The starting design was a 67-residue minibinder with four helices, set against an ASCH domain-containing protein from the FCB group.

Target sequence: MLIKKAVLQGIASGDIDLAFRCWKRPTVKQGGTLRTAIGVLAIESIEATTRQKITDDDSRLAGYASRSELLEGLSGREGTVFRISLCLSGEDPRAALAQQQPTPEELVALDQRLRRLKWAIDVLRLIHRWPGRRAPDLADEFGLPTDRFKPRVRRLKEFGLTKSLKVGYELSPRGRCVLEHLERGQA

Starting binder sequence: DYDFELAFSNFLGTGADDEAEAEAFLDELFSEIPSRSSRITTYIRAKLDDDENEERSRLIRRLLRRR

Predicted starting complex, target first:
Amino acid sequence: MLIKKAVLQGIASGDIDLAFRCWKRPTVKQGGTLRTAIGVLAIESIEATTRQKITDDDSRLAGYASRSELLEGLSGREGTVFRISLCLSGEDPRAALAQQQPTPEELVALDQRLRRLKWAIDVLRLIHRWPGRRAPDLADEFGLPTDRFKPRVRRLKEFGLTKSLKVGYELSPRGRCVLEHLERGQA
Amino acid sequence: DYDFELAFSNFLGTGADDEAEAEAFLDELFSEIPSRSSRITTYIRAKLDDDENEERSRLIRRLLRRR
């Protein structure tokens, strides 16, 4: 589900708590969450509706200046109109995860996932060796173009293992623990 | 503007193994950000190269080819 940055600001202030989308199949569900730049949004409800049932109040609560603007954003799309109620529920849990030590159960699961990636331990080693080094320089050392290297670091960040600096990266406390575990299990 | 990288990450977090959901997500993505279609395609392909779920990767690659 795509959400504009200006709309995210309205969600954070409490001015916006609705979204309208025209989808053939919903891409979110009630009780689901979305990680965003402002934190985690909770999907409180999703209901099928029609363009005729959308009110001026709905349009303001969805961040539009008018009902006409909202309807224009839905035009040319096939599918069902969904009315989605949402709110900011908290900070991104992946940032908090980076500060925590993994449990033994988490280490076993991470070991399995990271070894299947084939490249994960080598990227962790590279960042551990060269904290704060520019991404293009790390990519050259690793033997990849920068646009292929950065997504790998982002993948490790999703597990809470790396942190982005003003320049380059460093391992999180969790990432250092996981790397130590992986190296003990080396064949 | 949109953070399409984070939106794709959220989509992958749902399992992303339902063809109808994947198609709906990609349709929204390319219709809302048409000026960046090539950049979005390149990003998604790079992300899928490292995805551990091969069935999901094949599904999303197939849907990208239909566009």
């Amino acid at each position: 589900m795509l959400i504009k940055k200006a709309v995210l600001q309205g969600i954070a202030s409490g001015d916006i708590d609705l979204a309208f989308r025209c989808w053939k199949r919903p891409t979110v569900k009630q009780g689901g969450t979305l990680r965003t730049a402002i934190g985690v949004l909770a999907i409180e409800s999703i209901e099928a509706t029609t363009r005729q049932k959308i009110t001026d109040d709905d349009s303001r609560l969805a961040g539009y200046a008018s009902r006409s603007e909202l309807l224009e954003g839905l035009s040319g799309r096939e599918g069902t109109v969904f009315r989605i109620s949402l709110c900011l529920s908290g900070e991104d849990p992946r940032a908090a995860l980076a500060q925590q030590q993994p449990t033994p159960e988490e280490l076993v699961a991470l070991d399995q996932r990271l070894r299947r990636l084939k490249w994960a331990i080598d990227v962790l080693r590279l960042i551990h060796r060269w904290p704060g080094r520019r991404a293009p320089d790390l990519a050259d050392e690793f033997g990849l173009p920068t646009d292929r290297f950065k997504p790998r670091v982002r993948r490790l960040k999703e597990f809470g293992l790396t942190k982005s600096l003003k320049v380059g990266y460093e391992l999180s406390p969790r990432g250092r623990c996981v790397l130590e575990h992986l190296e003990r299990g080396q064949a | 503007d949109y953070d399409f990288e984070l939106a794709f990450s959220n989509f992958l977090g749902t399992g992303a193994d339902d063809e109808a959901e994947a198609e709906a997500f990609l349709d929204e993505l390319f219709s809302e950000i048409p000026s960046r279609s090539s950049r979005i395609t390149t990003y998604i392909r790079a992300k899928l190269d490292d995805d551990e779920n091969e069935e999901r990767s094949r599904l999303i690659r197939r849907l990208l080819r239909r566009r």

The binder's first two helices lay against the target's N-terminal residues and strands, with binder L29 and E32 touching target L2 and binder N10 resting on target L34 and R35. Its third helix and the following loop faced a helical region rich in arginine, where binder D49, D50 and E52 formed salt bridges with target R148, R152 and R113. All structures and outcomes here were computed, and none was measured in a laboratory. Each trial mutated the parent, meaning the best design so far.

Trial 1 combined D18S, in a loop, with S31E, in helix 2. Binder D18 had formed a salt bridge with target R25, and S31 a hydrogen bond with target R77. The variant ranked lower. It could not be placed reliably on the target, so it was unclear whether the removed charge or the longer side chain mattered.

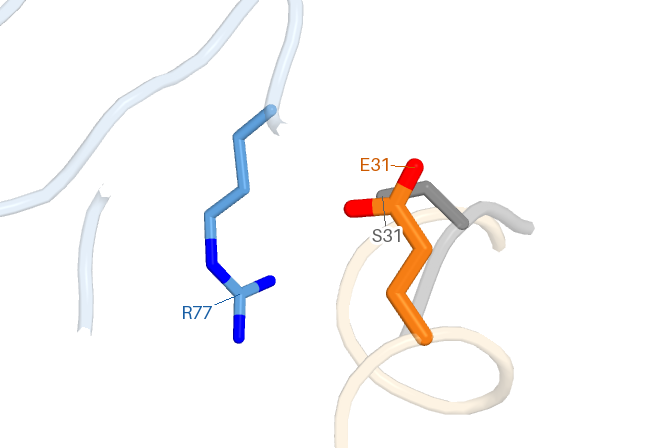
S31E and target R77, with the old side chain in gray, the new one in orange and the target in blue. In every panel, a dashed line is a polar contact in that particular model; the text counts only contacts that most of the models share.

Trial 2 made D18W and E21M, replacing the loop aspartate and a helix 2 glutamate that both met target R25. Predicted binding was essentially unchanged. W18 found no lasting partner, while M21 leaned on target T27. The salt bridge from position 18 therefore seemed dispensable, at least in this combination.

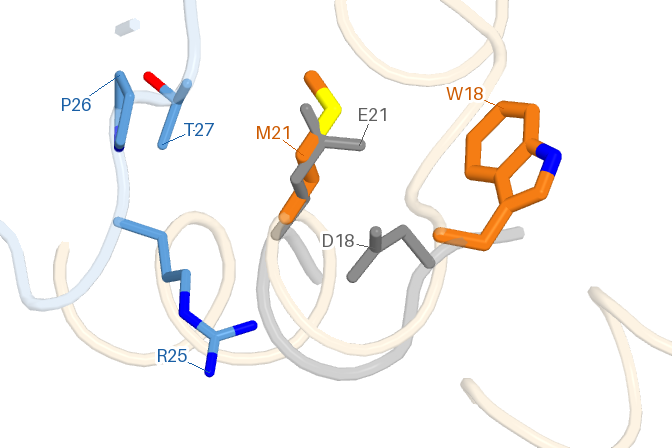
E21M and D18W, shown with target R25, P26 and T27.

In trial 3, Y2N replaced a tyrosine lying along target L2, I3 and K4, and E32L replaced a helix 2 glutamate that touched target L2 and paired with target R77. The result was a predicted loss, with no dependable bound arrangement. Leucine cannot form a salt bridge and asparagine offers less nonpolar surface than tyrosine, so either could have contributed.

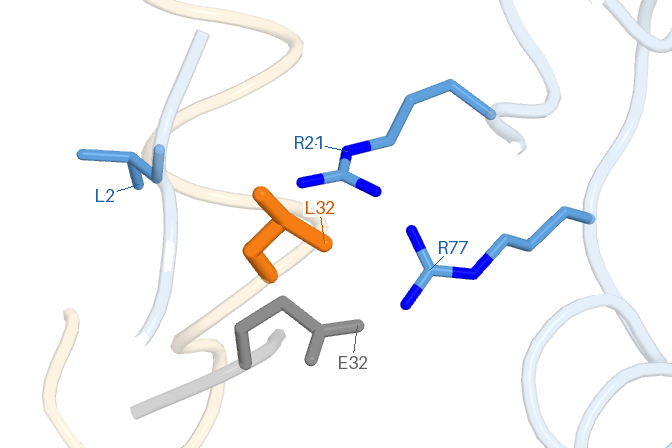
E32L with target L2, R21 and R77.

Trial 4 introduced D1E and F4N. Binder D1 had shared a backbone hydrogen bond with target K5, and F4, in helix 1, had only grazed target L2. These mutations were predicted to impair binding, and the binder's position became uncertain. The old contacts explain little, although asparagine is a relatively poor helix former.

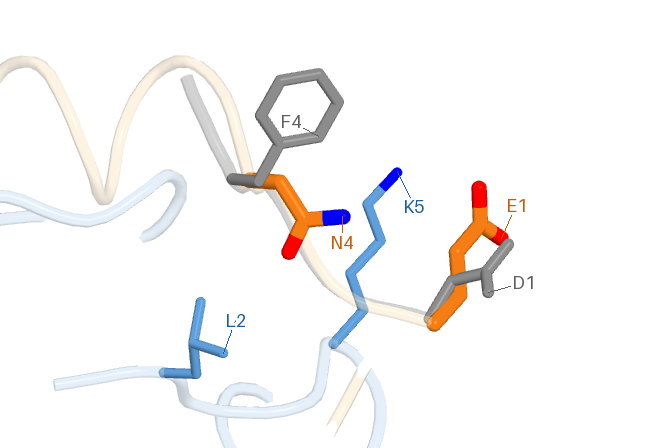
D1E and F4N with target L2 and K5, the variant laid onto the earlier design's pose.

Trial 5 paired E21Q with A46L. Binder E21 had rested against target R25, while A46, in helix 3, sat at the edge of contact with target R148. The ranking hardly moved. Q21 stayed against R25 and hydrogen-bonded to the backbone of target P26, and L46 reached target R148 and P151. Binder D50 lost its salt bridge to target R152, which may have offset these additions.

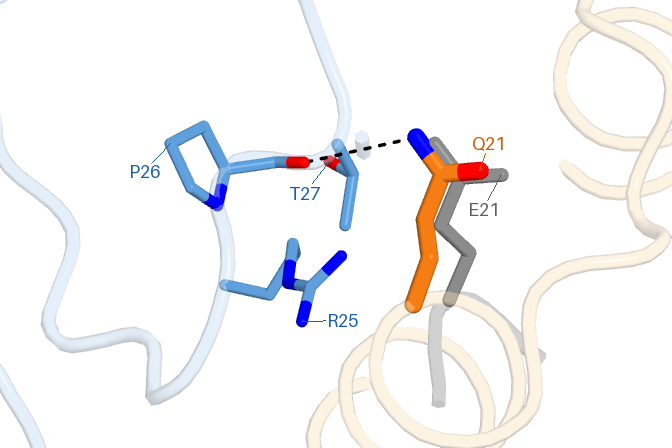
E21Q with target R25, P26 and T27.

Trial 6 changed two acids through E28Q and D50Y. In helix 2, E28 had touched target L2 and W23 and paired with target R21. In helix 3, D50 had hydrogen-bonded to target W119 and paired with target R152. Predicted affinity decreased, and no clear docking emerged. Tyrosine may have been too bulky for the aspartate's site, but the two mutations could not be separated.

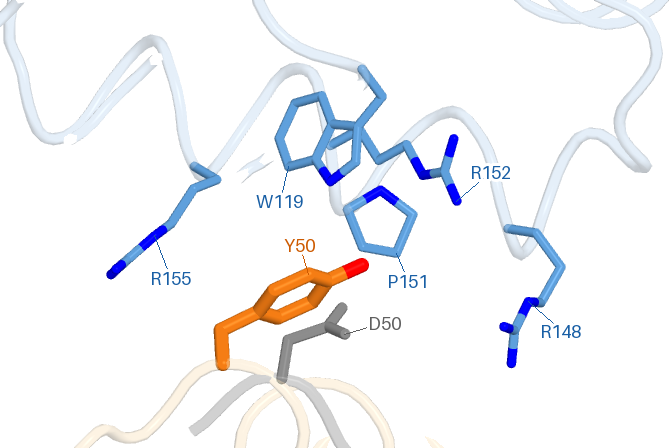
D50Y with target W119, R148, P151, R152 and R155.

Trial 7 brought F4W and K47E. Binder F4 had only brushed target L2, whereas K47, in helix 3, had a salt bridge to target E158. This design ranked far higher and became the parent. W4 remained at the fringe of the interface. E47 lay against target P151 and made a hydrogen bond involving the backbone with target R155, while binder E5 gained a salt bridge to target K150. Removing a lysine from beside so many positive target residues plausibly helped, though the tryptophan may have contributed too.

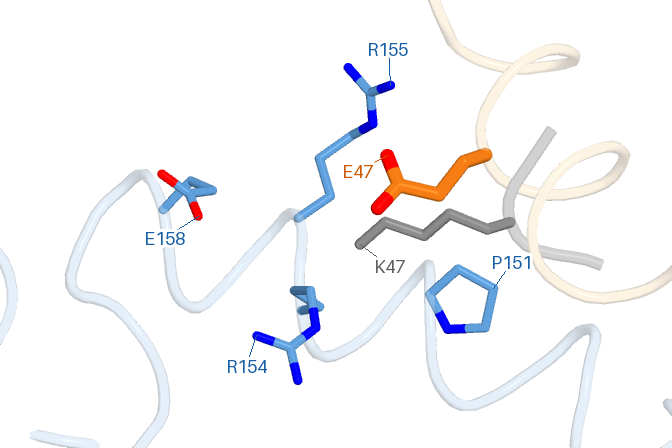
K47E with target P151, R154, R155 and E158.

Trial 8 tested E28P and R39E. Binder E28 had contacted target M1, L2 and W23, hydrogen-bonded to the L2 backbone and paired with target R21. R39, in helix 3, had a salt bridge to target D147, despite lying near target K150. A large predicted loss followed, leaving no trustworthy model of the complex. Proline could have disrupted helix 2, and glutamate at 39 would be expected to repel D147.

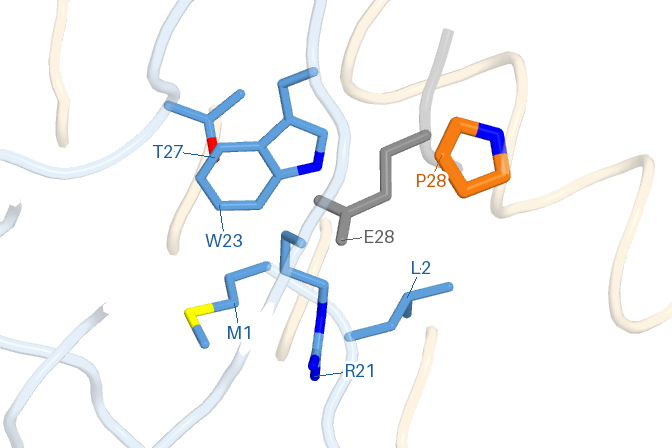
E28P with target M1, L2, R21, W23 and T27.

Trial 9 altered two loop residues with D18E and E52N. Binder D18 had paired with target R25, and E52 with target R113 and R116. Predicted binding was reduced. Neither replacement held on to the target, and binder D50 lost its salt bridge to target R152. Keeping the negative charge at 18 was evidently not enough to keep that contact.

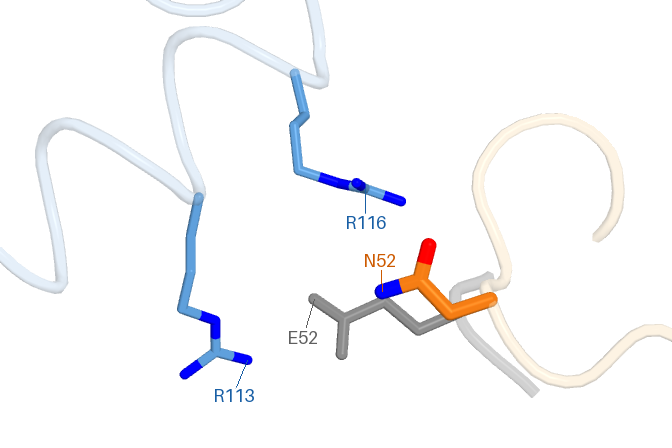
E52N with target R113 and R116.

Trial 10 added lysines through A24K and Y43K. Binder A24, in helix 2, had touched target R25. Y43, in helix 3, had lain across target K150 and P151 and hydrogen-bonded to target R154. The variant ranked much lower, and its placement was unresolved. Both mutations removed uncharged side chains that had fitted against the target, and both probably brought like charges together.

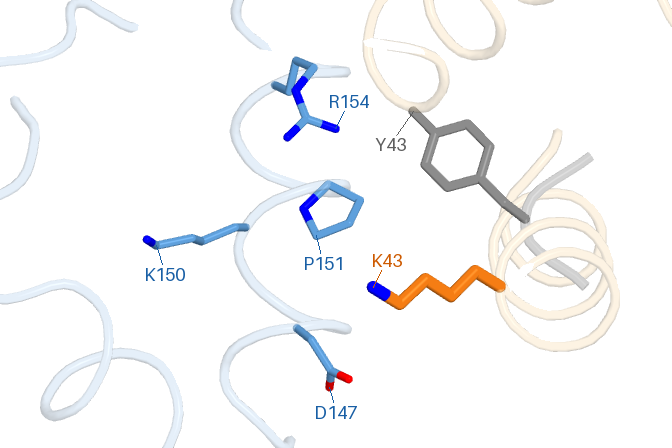
Y43K with target D147, K150, P151 and R154.

Trial 11 used aspartates, with A24D at the alanine next to target R25 and E52D at the glutamate bridging target R113 and R116. Predicted affinity fell. D24 touched target W23 and K24 and hydrogen-bonded to the backbone of K24 and R25, but binder E28 lost contact with target M1 and W23. The shorter D52 reached only R116. The new hydrogen bonds may have come at the expense of the neighboring fit.

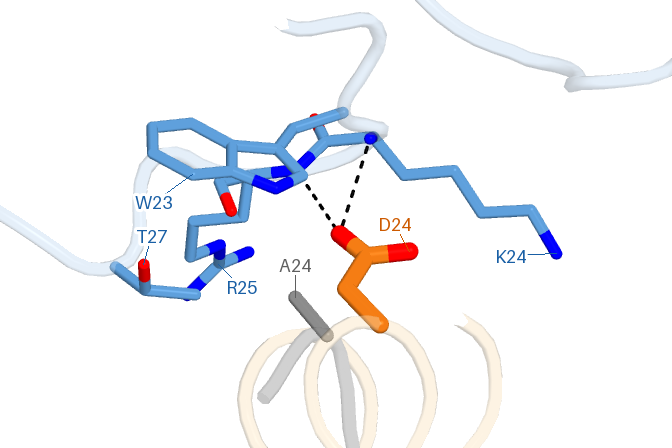
A24D with target W23, K24, R25 and T27.

Trial 12 made Y2E, E47Y and E54P. Binder Y2 had lain along target L2, I3 and K4, E47 had met target P151 and R155, and E54, in helix 4, had no consistent partner. The combination was predicted to improve binding and was carried forward. Y47 spread over target P151, R154 and R155, keeping the hydrogen bond to R155, while P54 stayed clear of the target.

The binder's N-terminus also changed partners. E2 paired with target K150, and D1 left target K5 for salt bridges with target R154 and K157 and a hydrogen bond to target S164. Binder D3 and E5 lost their salt bridges to R154. An aromatic ring suits the flat faces of proline and arginine, and an acidic tail suits a basic patch, so both could have helped.

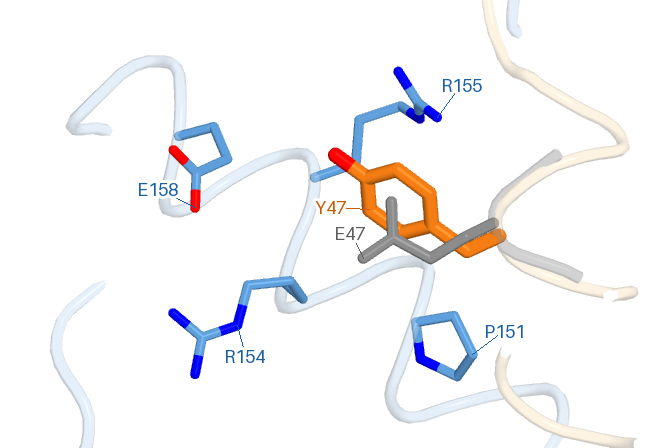
E47Y with target P151, R154, R155 and E158.

Trial 13 combined A20D, at a helix 2 alanine touching target R25, with Y43E, at the tyrosine covering target K150 and P151. Predicted binding was sharply reduced. D20 still touched R25, and E43 contacted target D147 and P151 and formed a salt bridge with target R154. Binder D1, however, lost its links to target R154, K157 and S164. Since designs with either charge at 43 fared badly, the ring itself may matter, although neither substitution was tested alone.

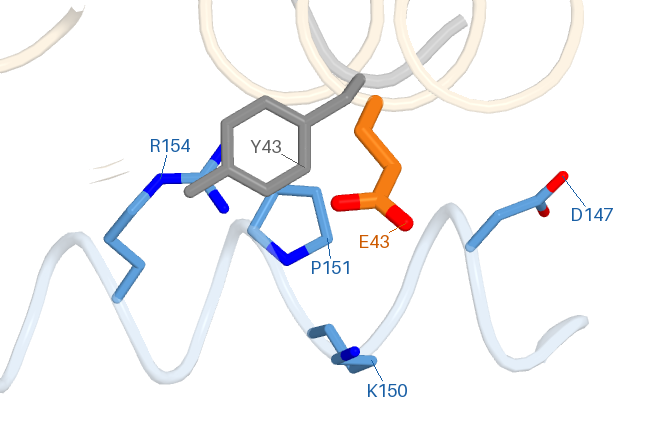
Y43E with target D147, K150, P151 and R154.

Trial 14 made E28A and I33L. Binder E28 had paired with target R21 and both touched and hydrogen-bonded to target W23, while I33, just after helix 2, contacted target L2. This was a predicted gain, and the design became the new parent. A28 remained against W23 and L33 against L2. Binder E21 gained a salt bridge to target K29 and binder D27 met target K24, while binder D18 and A20 let go of target R25. A small, helix-favoring alanine may have let helix 2 settle better, though leucine could share the credit.

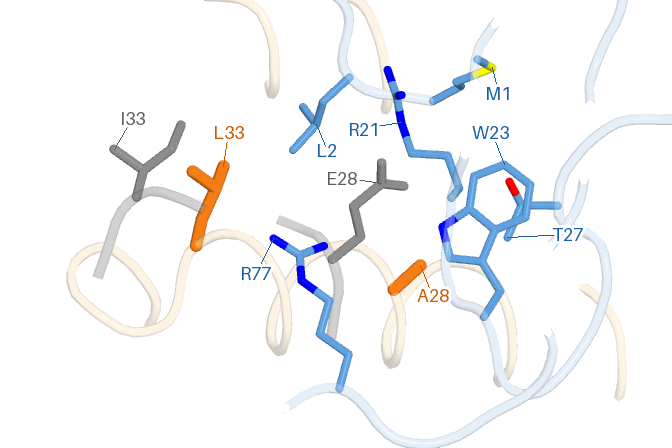
E28A and I33L with target M1, L2, R21, W23, T27 and R77.

Trial 15 changed helix 3 with R39H and D50I. Binder R39 had paired with target D147, and D50 had nestled against target L117, W119 and R155, hydrogen-bonding to W119. Predicted affinity decreased steeply. H39 made a hydrogen bond to D147 in place of the salt bridge. I50 touched target W119, P151 and R152, but its side chain could not accept a hydrogen bond. Nonpolar contact probably failed to compensate for the weakened polar interactions.

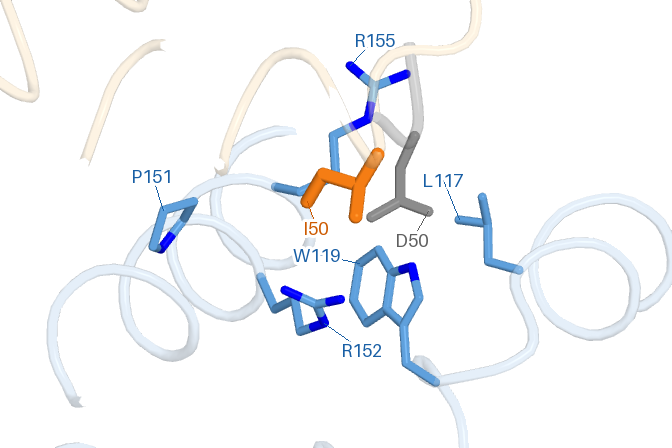
D50I with target L117, W119, P151, R152 and R155.

Trial 16 paired L6V with E52R. Binder L6, in helix 1, had only skimmed target R154, and E52 had a salt bridge to target R113. The design ranked about level with the parent. V6 stayed marginal, and R52 sat near the like charges of target R113 and R116. The contacts do not explain this tolerance, but it cautions against blaming position 52 for the losses in trials 9 and 11.

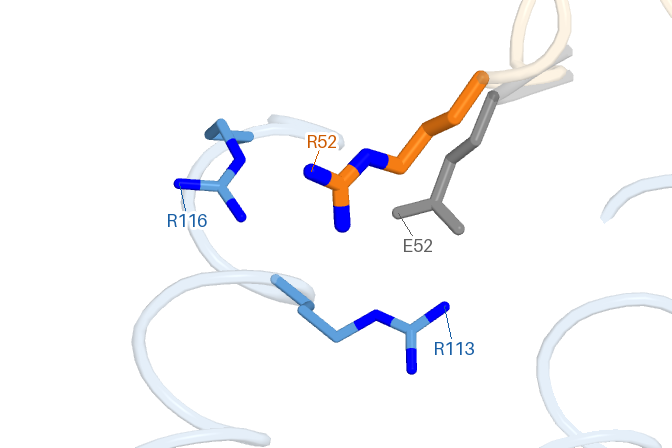
E52R with target R113 and R116.

Trial 17 introduced D1Y and A28V. Binder D1 had engaged target R154, K157 and S164, and A28 had rested on target W23. The pair was predicted to impair binding. Y1 made no persistent contact, and although V28 still touched W23, binder D27 parted from target K24. Losing the terminal salt bridges is a plausible cause, and branched valine may also suit the helix less well than alanine.

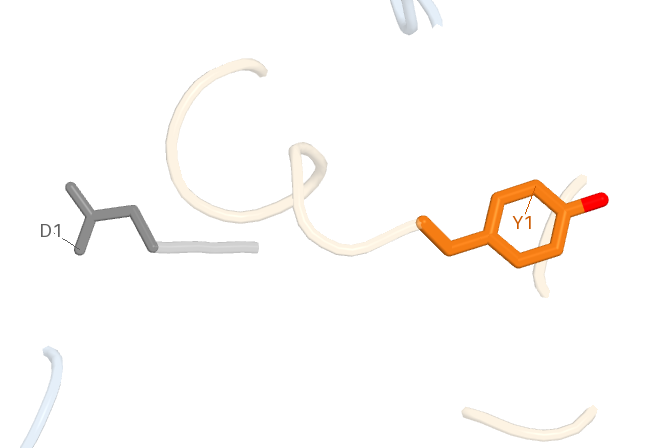
D1Y, with the old binder laid onto the new pose and no target residue close enough to be drawn.

Trial 18 made D3M, R39N and T42K. Binder D3, in helix 1, had touched target L2, while R39 and T42 had both met target D147, the arginine through a salt bridge. The variant ranked far lower. M3 only grazed target L2, I3 and K4, N39 lost hold of the target, and K42 scarcely reached D147. Binder D27 also lost its salt bridge to target K24. A lysine one helical turn away apparently could not stand in for the arginine, though methionine may have added to the loss.

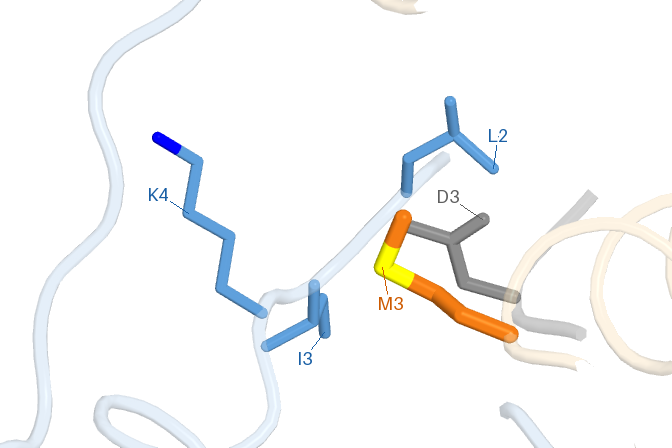
D3M with target L2, I3 and K4.

The best design overall came from trial 14. It carried Y2E, F4W, E28A, I33L, K47Y (by way of glutamate) and E54P, ranked far higher than the start and had a confidently predicted interface.

Final binder sequence: DEDWELAFSNFLGTGADDEAEAEAFLDALFSELPSRSSRITTYIRAYLDDDENPERSRLIRRLLRRR

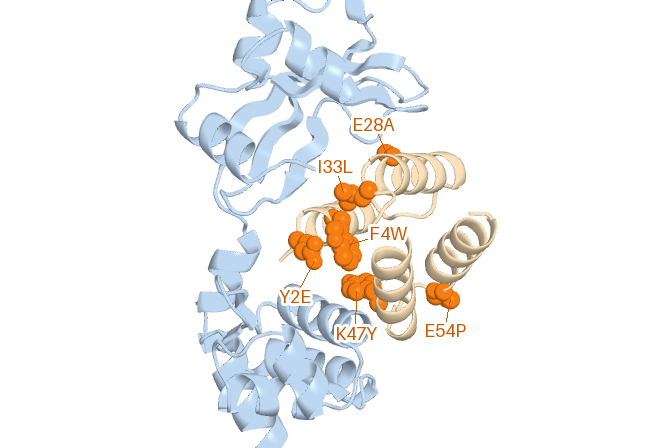
The final complex, with the target in pale blue, the binder in pale orange and side chains that differ from the start as orange spheres.

The predictions favor a binder that holds both the target's basic helical face and the patch around its L2 and W23. Because mutations always came in groups, the preference at any one position is an inference. On the helical face, they favor tyrosines at binder positions 43 and 47 over target P151 and its basic neighbors, arginine at 39 for target D147, and aspartate at 50 for target W119. An acidic N-terminus suits the same region, with binder D1 reaching target R154 and K157 and binder E5 reaching target K150.

At the other patch, the predictions favor alanine at binder position 28 against target W23 and leucines at 29 and 33 against target L2. Binder D27 and E32 supply acids for target K24 and R77, while binder S9 and N10, which were never varied, hydrogen-bond to target R35.

The changes to avoid are those that accompanied predicted losses: replacing binder R39 or D50, putting a charge at 24 or 43, placing proline at 28, or removing the acid at 1. Positions 18, 21 and 52 appeared more forgiving. Although the target surface is strongly basic, extra acids were no general recipe, and some of the predicted gains came with an acid giving way to an uncharged side chain that fitted the surface.